Engineer: The target is a BlaI/MecI/CopY family transcriptional regulator from Bacteroidota, and the binder is a nanobody.

Target sequence: MKPTESELEILQVLWANGPSTVRQVNEQLSQAKEVGYTTTLKLMQIMHEKGLLSRTEEGRYHIYQALIGEAETQQHLLDRFVDTAFRGSAMKLVMQALGNSKATPQELAALQRLIDNLNPENN

Starting nanobody: QVKLQQSGGGLVQPGGSLRLSCAASESIISRSALGWYRQAPGNQRELVATINIDGNTHYADSVKGRFTISRDNAKNTVYLQMNNLEPGDTAVYYCNLVYPRGGGYREEYWGQGTQVTVSS

Predicted structure:
Amino acid sequence: MKPTESELEILQVLWANGPSTVRQVNEQLSQAKEVGYTTTLKLMQIMHEKGLLSRTEEGRYHIYQALIGEAETQQHLLDRFVDTAFRGSAMKLVMQALGNSKATPQELAALQRLIDNLNPENN
Amino acid sequence: QVKLQQSGGGLVQPGGSLRLSCAASESIISRSALGWYRQAPGNQRELVATINIDGNTHYADSVKGRFTISRDNAKNTVYLQMNNLEPGDTAVYYCNLVYPRGGGYREEYWGQGTQVTVSS
């Protein structure tokens, strides 16, 4: 299941904050940009109908939770990005990122360890 | 279909501890959103703790630091460890499992409930 950009924004709030009401999600989204309560309500209702969210009553409010995992969703989005922008070549993505020359020494060390682990001839 | 069998609970003095268990009849805990809710007489049901699909936990402010939700995927069981219990924790506790089935469909299951009573 692939969320839209707007749906992903809502999922990120729920992944970070846990079970939330529509108002709580809307307040968080409104910190970054102007988003109407009714817009958030409609989208979360649609996401519930699509199976992206669960909905449970707590008093007079509905509490929503994400039903898809953050890690799995991020992996799917990354795979699509690589497929679309780099013609399925993760190596092209890595080379483009390294060409930016903004990685810290700690990040470069982590990348070197990852490369070493992927090359069985070095072990 | 899936059945949630709860165990644990009972009568305990203030400051005491209890551990609630909720075993699922099928091996789906690792792919589900899990939670514990409670309802005291005359009150509405309230959320106590959750584990999301990624395994991250969230707690109601009233129990934070005292309660711990966990799961054992091999035993297909979710737990609620309740420490430093207070009279205000007296309620029937319910476990909840929501399993996403592809195609936008989902299944929701509730345990039968277990009484927790905190009284001197």

How does the starting design sit?

Analyst: All structures and outcomes here are computed, with no experimental support. Numbering runs sequentially along each chain. The nanobody's CDR2 covers the target's Asn17 to Pro19 and part of its Leu67 to Glu70 stretch, while CDR3 reaches target His48, Ser54 and Leu67. In the framework, Tyr37 and Trp110 meet target Thr56, Gln44 meets target Gly59, and Leu47 rests on target Pro19 while its backbone hydrogen-bonds to target Glu58.

Engineer: With that design as the reference, what does T50N+R106L do?

Analyst: Binder Thr50 lies against target Pro19, and Arg106 hydrogen-bonds to target His48 and touches Leu67. Predicted binding is reduced, and the candidate has no reliable placement. Leucine cannot make arginine's side-chain hydrogen bonds, which may matter, but either mutation could be responsible.

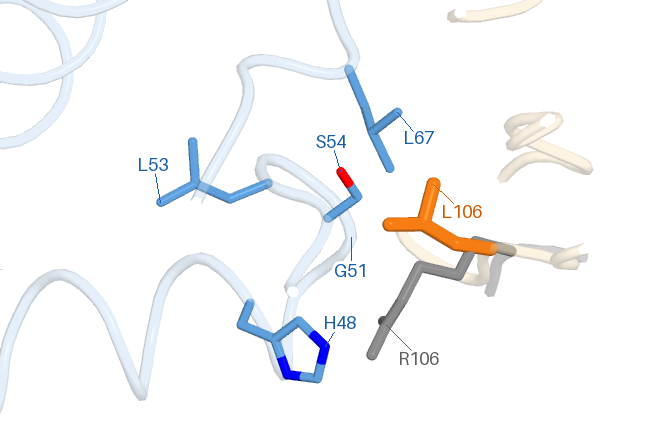
R106L overlaid on the reference pose near target His48 and Leu67, with the old side chain gray, the new one orange and target residues blue. Each close-up shows one of several predicted models, with close polar atoms joined by dashes; the description keeps to bonds found in a majority of the models.

Engineer: What about T50H+D54S?

Analyst: Thr50 touches target Pro19. Binder Asp54 sits against target Gly69 and Glu70, hydrogen-bonding to the Glu70 backbone despite their like charges. The pair underperforms in silico, leaving the pose uncertain. Histidine may crowd the proline, or serine may replace the backbone bond poorly.

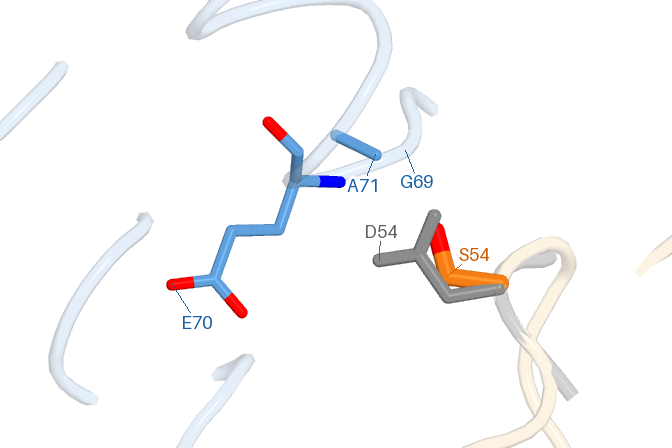
D54S overlaid on the reference pose beside target Gly69, Glu70 and Ala71.

Engineer: And D54G alone?

Analyst: This removes both Asp54's hydrogen-bonding group and its charge near target Glu70. It is predicted to weaken binding, with no dependable pose. The aspartate's contacts seem to outweigh any repulsion, though glycine could also loosen the loop.

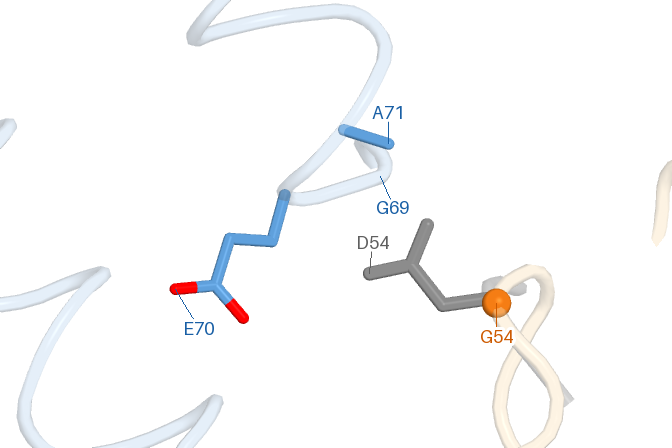
D54G overlaid on the reference pose beside target Gly69, Glu70 and Ala71.

Engineer: How does H58Q+E108Y fare?

Analyst: Binder His58 covers target Asn17, Gly18 and Pro19, while Glu108 only grazes target Thr56. Predicted binding is reduced, and the placement is unresolved. Losing a ring beside the proline may be costly, as may adding tyrosine's bulk.

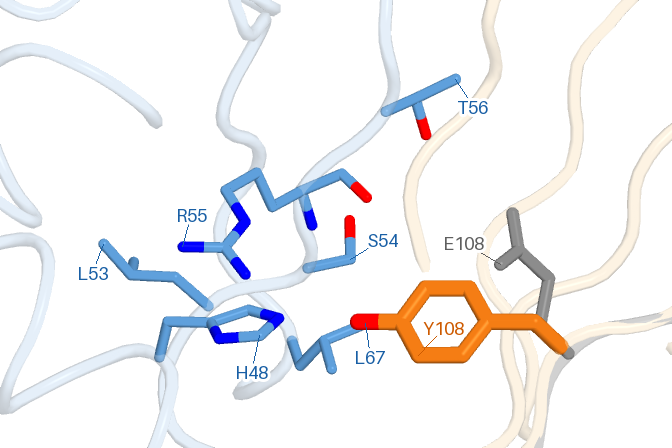
E108Y overlaid on the reference pose near target Ser54, Arg55 and Thr56.

Engineer: What happens with H58W?

Analyst: It replaces the same histidine over target Asn17 to Pro19. Predicted binding is greatly improved, and this becomes the reference. Trp58 concentrates on target Pro19, while binder Thr50 loses that contact. Proline stacks well against aromatic faces, so the broader indole probably gives it a better seat.

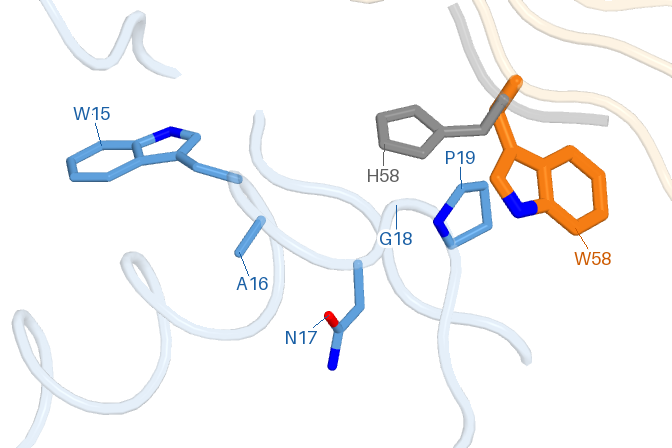
H58W beside target Asn17, Gly18 and Pro19.

Engineer: And adding I29V+N56K?

Analyst: Neither binder Ile29 nor Asn56 contacts the target consistently. The candidate outperforms in silico, so both mutations carry forward. Lys56 hydrogen-bonds to the backbone of target Trp15, while Val29 still has no steady partner. Lysine's reach to a carbonyl near a helix end is a plausible reason, though its effect is not isolated.

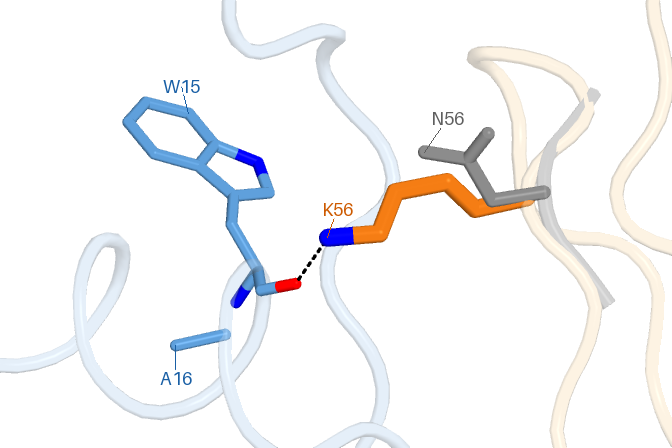
N56K beside target Trp15 and Ala16.

Engineer: What does A33V+R106Y change?

Analyst: Binder Ala33, in CDR1, brushes target Leu67, and Arg106 engages target His48 and Leu67. The pair is predicted to strengthen binding and joins the reference. Tyr106 keeps both partners, including a His48 hydrogen bond, and adds target Ser54 and a bond to the Arg55 backbone. Val33 lightly touches target Gln65 to Leu67.

Elsewhere, binder Ile53 gains target Ile68, and Glu108 replaces Tyr37 in hydrogen-bonding to target Thr56. Binder Asp54 and Val98 lose packing against target Glu70 and Leu67, respectively. Fuller coverage of the target strand may explain the net gain.

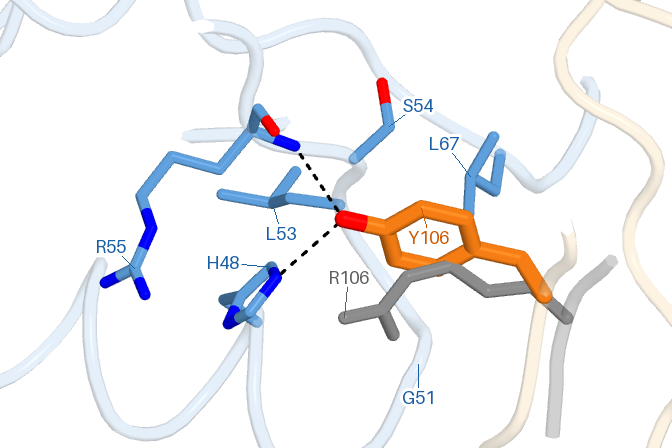
R106Y among target His48, Ser54, Arg55 and Leu67.

Engineer: How about I53L+Y106G?

Analyst: Binder Ile53 rests against target Leu67 and Ile68, and Tyr106 holds the contacts just described. Predicted binding is improved, making this the reference. Leu53 extends to target Gly69, while Gly106 merely skims target Leu67. Binder Val33 now presses on that leucine, and Asp54 regains target Glu70 packing and bonds to the Ala71 backbone. Leucine's shape, the room left by glycine, or both may let the loops settle enough to offset the lost tyrosine contacts.

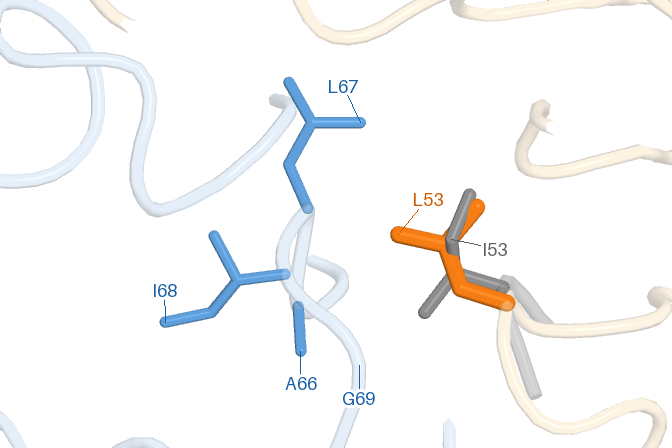
I53L beside target Leu67, Ile68 and Gly69.

Engineer: What comes of V33N+D54N?

Analyst: Val33 contacts target Leu67, and Asp54 bonds to the backbone of target Glu70 and Ala71. Predicted binding is sharply reduced, with no trustworthy pose. Asn33 would put a polar group against a hydrophobic side chain. Asn54 gives up a charge that may suit the backbone amides at the start of the target helix.

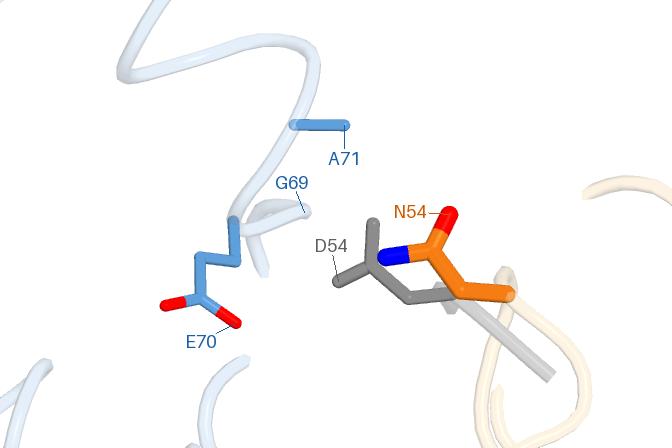
D54N overlaid on the reference pose beside target Gly69, Glu70 and Ala71.

Engineer: And L53F+D54E?

Analyst: Leu53 spans target Leu67 to Gly69, with Asp54 at the adjoining helix start. This candidate underperforms in silico. Phe53 keeps the same partners, and Glu54 extends its backbone bonds to target Glu72 but approaches that residue's negative charge. Binder Lys56 loses a backbone bond to target Ala16. The larger side chains may displace CDR2.

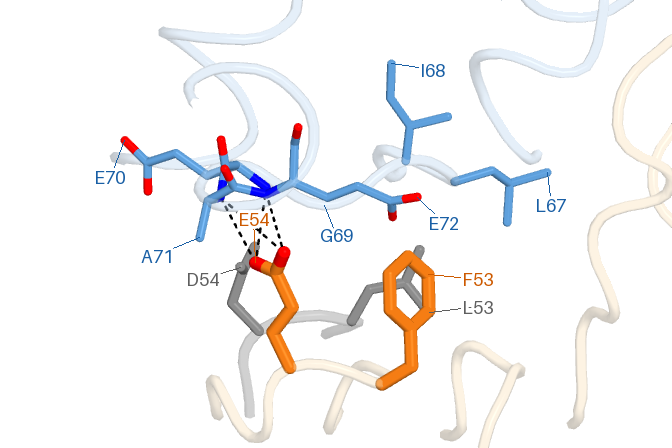
L53F+D54E along target Leu67 to Glu72.

Engineer: What about G103S+Y105L in CDR3?

Analyst: Binder Gly103 grazes target Met1 and Lys50, and Tyr105 lies against target His48 and Glu49. Predicted binding is essentially unchanged, so the reference stays. Ser103 remains peripheral, and Leu105 retains only target His48, suggesting that the Glu49 contact is dispensable here.

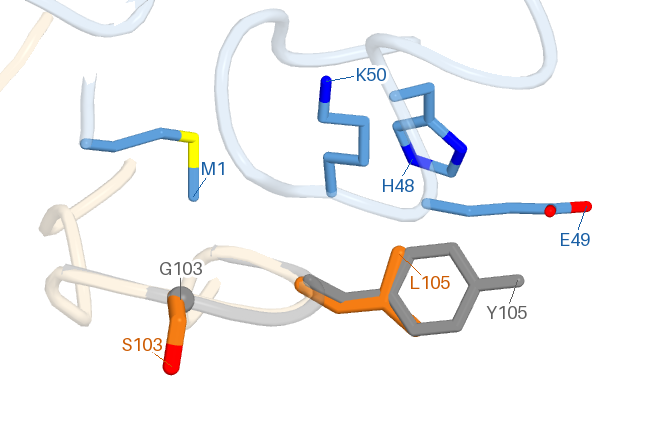
G103S+Y105L near target Met1, His48, Glu49 and Lys50.

Engineer: How does V33W+T50I compare?

Analyst: Val33 meets target Leu67, and in this reference Thr50 again touches target Pro19. The pair is predicted to weaken binding greatly, and its placement is uncertain. Tryptophan may be too large for valine's space, while isoleucine adds bulk and removes a hydroxyl beside the proline.

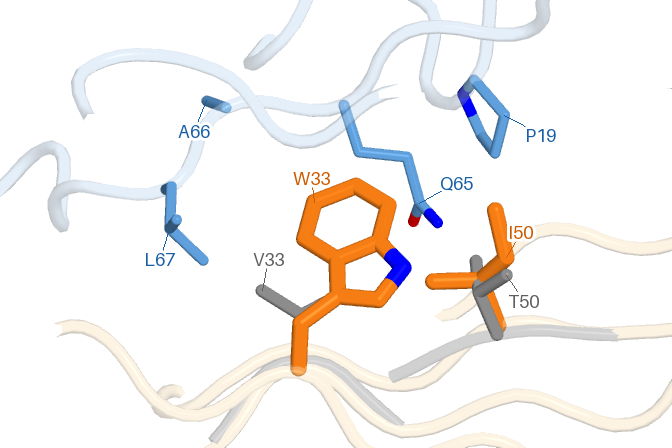
V33W+T50I overlaid on the reference pose near target Pro19 and Leu67.

Engineer: And W58M+Y105N?

Analyst: Trp58 covers target Pro19, and Tyr105 covers target His48 and Glu49. The candidate underperforms by a wide margin in silico, without a settled pose. Losing the indole is a likely cause given the H58W result, although a small polar residue at 105 may contribute.

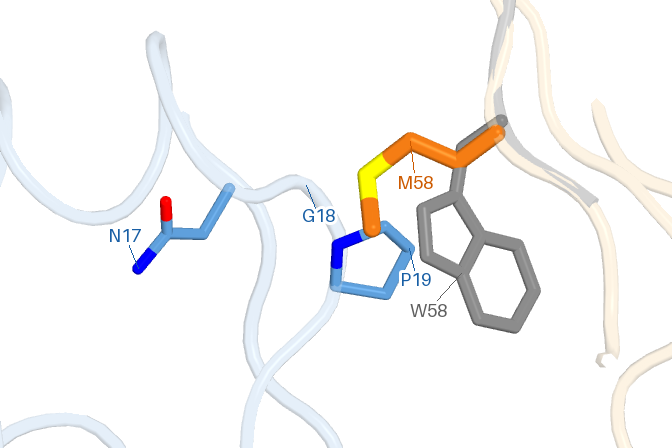
W58M overlaid on the reference pose beside target Asn17, Gly18 and Pro19.

Engineer: What does G104D do?

Analyst: Binder Gly104 forms a backbone-to-backbone hydrogen bond with target Lys50. Predicted binding is greatly reduced, and no reliable pose emerges. A nearby lysine does not guarantee a salt bridge: this close approach may depend on glycine's small size or flexibility, and target Glu49 could repel aspartate.

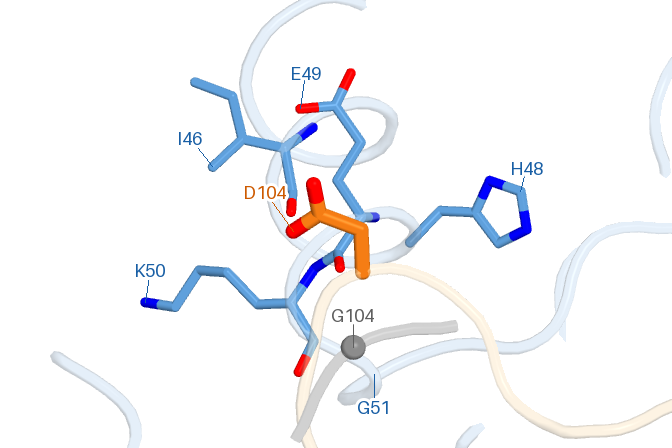
G104D overlaid on the reference pose near target Glu49, Lys50 and Gly51.

Engineer: What about V98F+G104M?

Analyst: Binder Val98 sits against target Ser54 and Leu67, and Gly104 bonds to target Lys50. Together the mutations are predicted to weaken binding severely, leaving the new contacts unknown. Both add bulk, so crowding at either site is plausible.

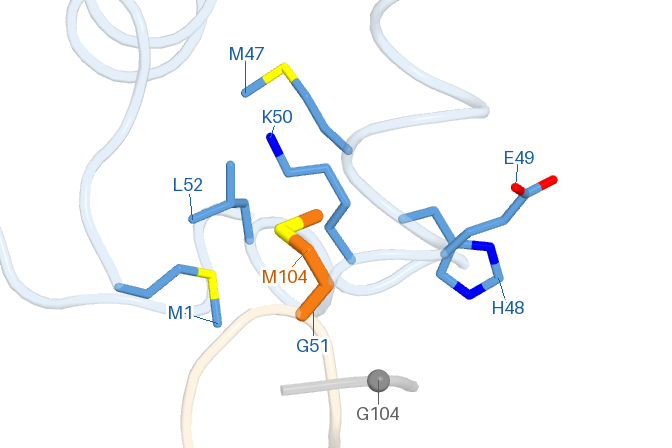
G104M overlaid on the reference pose near target Glu49, Lys50 and Gly51.

Engineer: And G104P+Y105F?

Analyst: Gly104 holds the target Lys50 backbone, and Tyr105 contacts target His48 and Glu49. Predicted binding is reduced. Pro104 only brushes target Glu49 to Gly51. Phe105 keeps tyrosine's partners and adds a backbone bond to target Glu49, but binder Val33 loses target Leu67. Proline restricts the backbone and lacks an amide hydrogen, so it probably reshapes the loop.

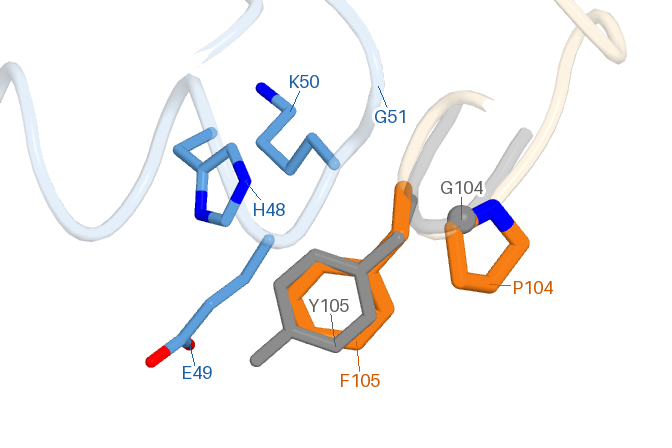
G104P+Y105F beside target His48 to Gly51.

Engineer: How does D54E+G104S fare?

Analyst: Asp54 bonds to the target backbone at Glu70 and Ala71, and Gly104 does so at Lys50. The candidate underperforms in silico. Both replacements preserve those bonds, and binder Gly103 adds one to target Lys50, while Leu53 loses target Gly69. These contacts do not clearly explain the decline.

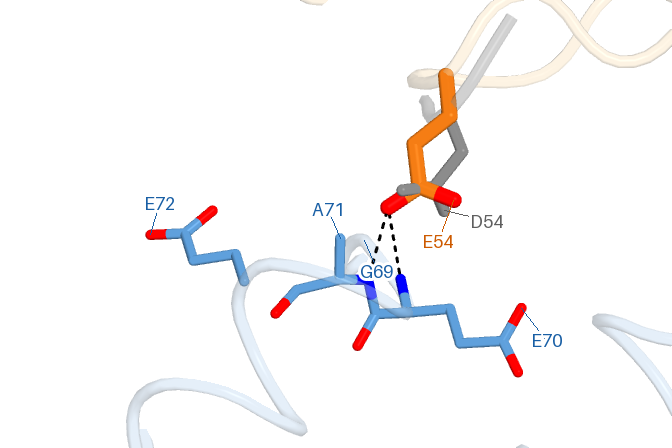
D54E beside target Gly69 to Glu72.

Engineer: Which design is best overall?

Analyst: The reference reached with I53L+Y106G, whose predicted binding is greatly improved over the start and whose interface is confidently modelled. Relative to the start, it carries I29V+A33V+I53L+N56K+H58W+R106G.

Final nanobody: QVKLQQSGGGLVQPGGSLRLSCAASESIVSRSVLGWYRQAPGNQRELVATINLDGKTWYADSVKGRFTISRDNAKNTVYLQMNNLEPGDTAVYYCNLVYPRGGGYGEEYWGQGTQVTVSS

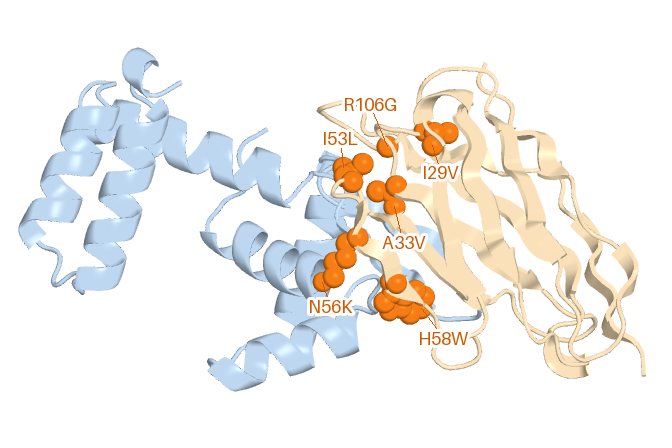
The final complex, with the target pale blue, the binder pale orange and side chains that differ from the start as orange spheres.

Engineer: So what does this target want from a binder?

Analyst: The predictions favor a broad aromatic at binder position 58 against target Pro19, with tryptophan the only gain traced to a single mutation. Around target Leu67, they favor modest hydrophobic side chains: binder Val33, Leu53, Val98 and Pro100. They also favor hydrogen bonds to the target backbone, from binder Asp54 to Glu70 and Ala71, from Lys56 to Trp15 and Ala16, and from Gly104 to Lys50. The framework and binder Glu108 support these along target Thr56 to Gly59.

Binder positions 103 and 105 accept serine and leucine together, and 106 can be glycine alongside Leu53. The predictions argue against replacing Asp54 or Gly104, or removing the ring at 58. Changing Thr50, enlarging Val98 or Leu53, and making Val33 polar or bulky also look unfavorable, though that evidence comes only from paired mutations.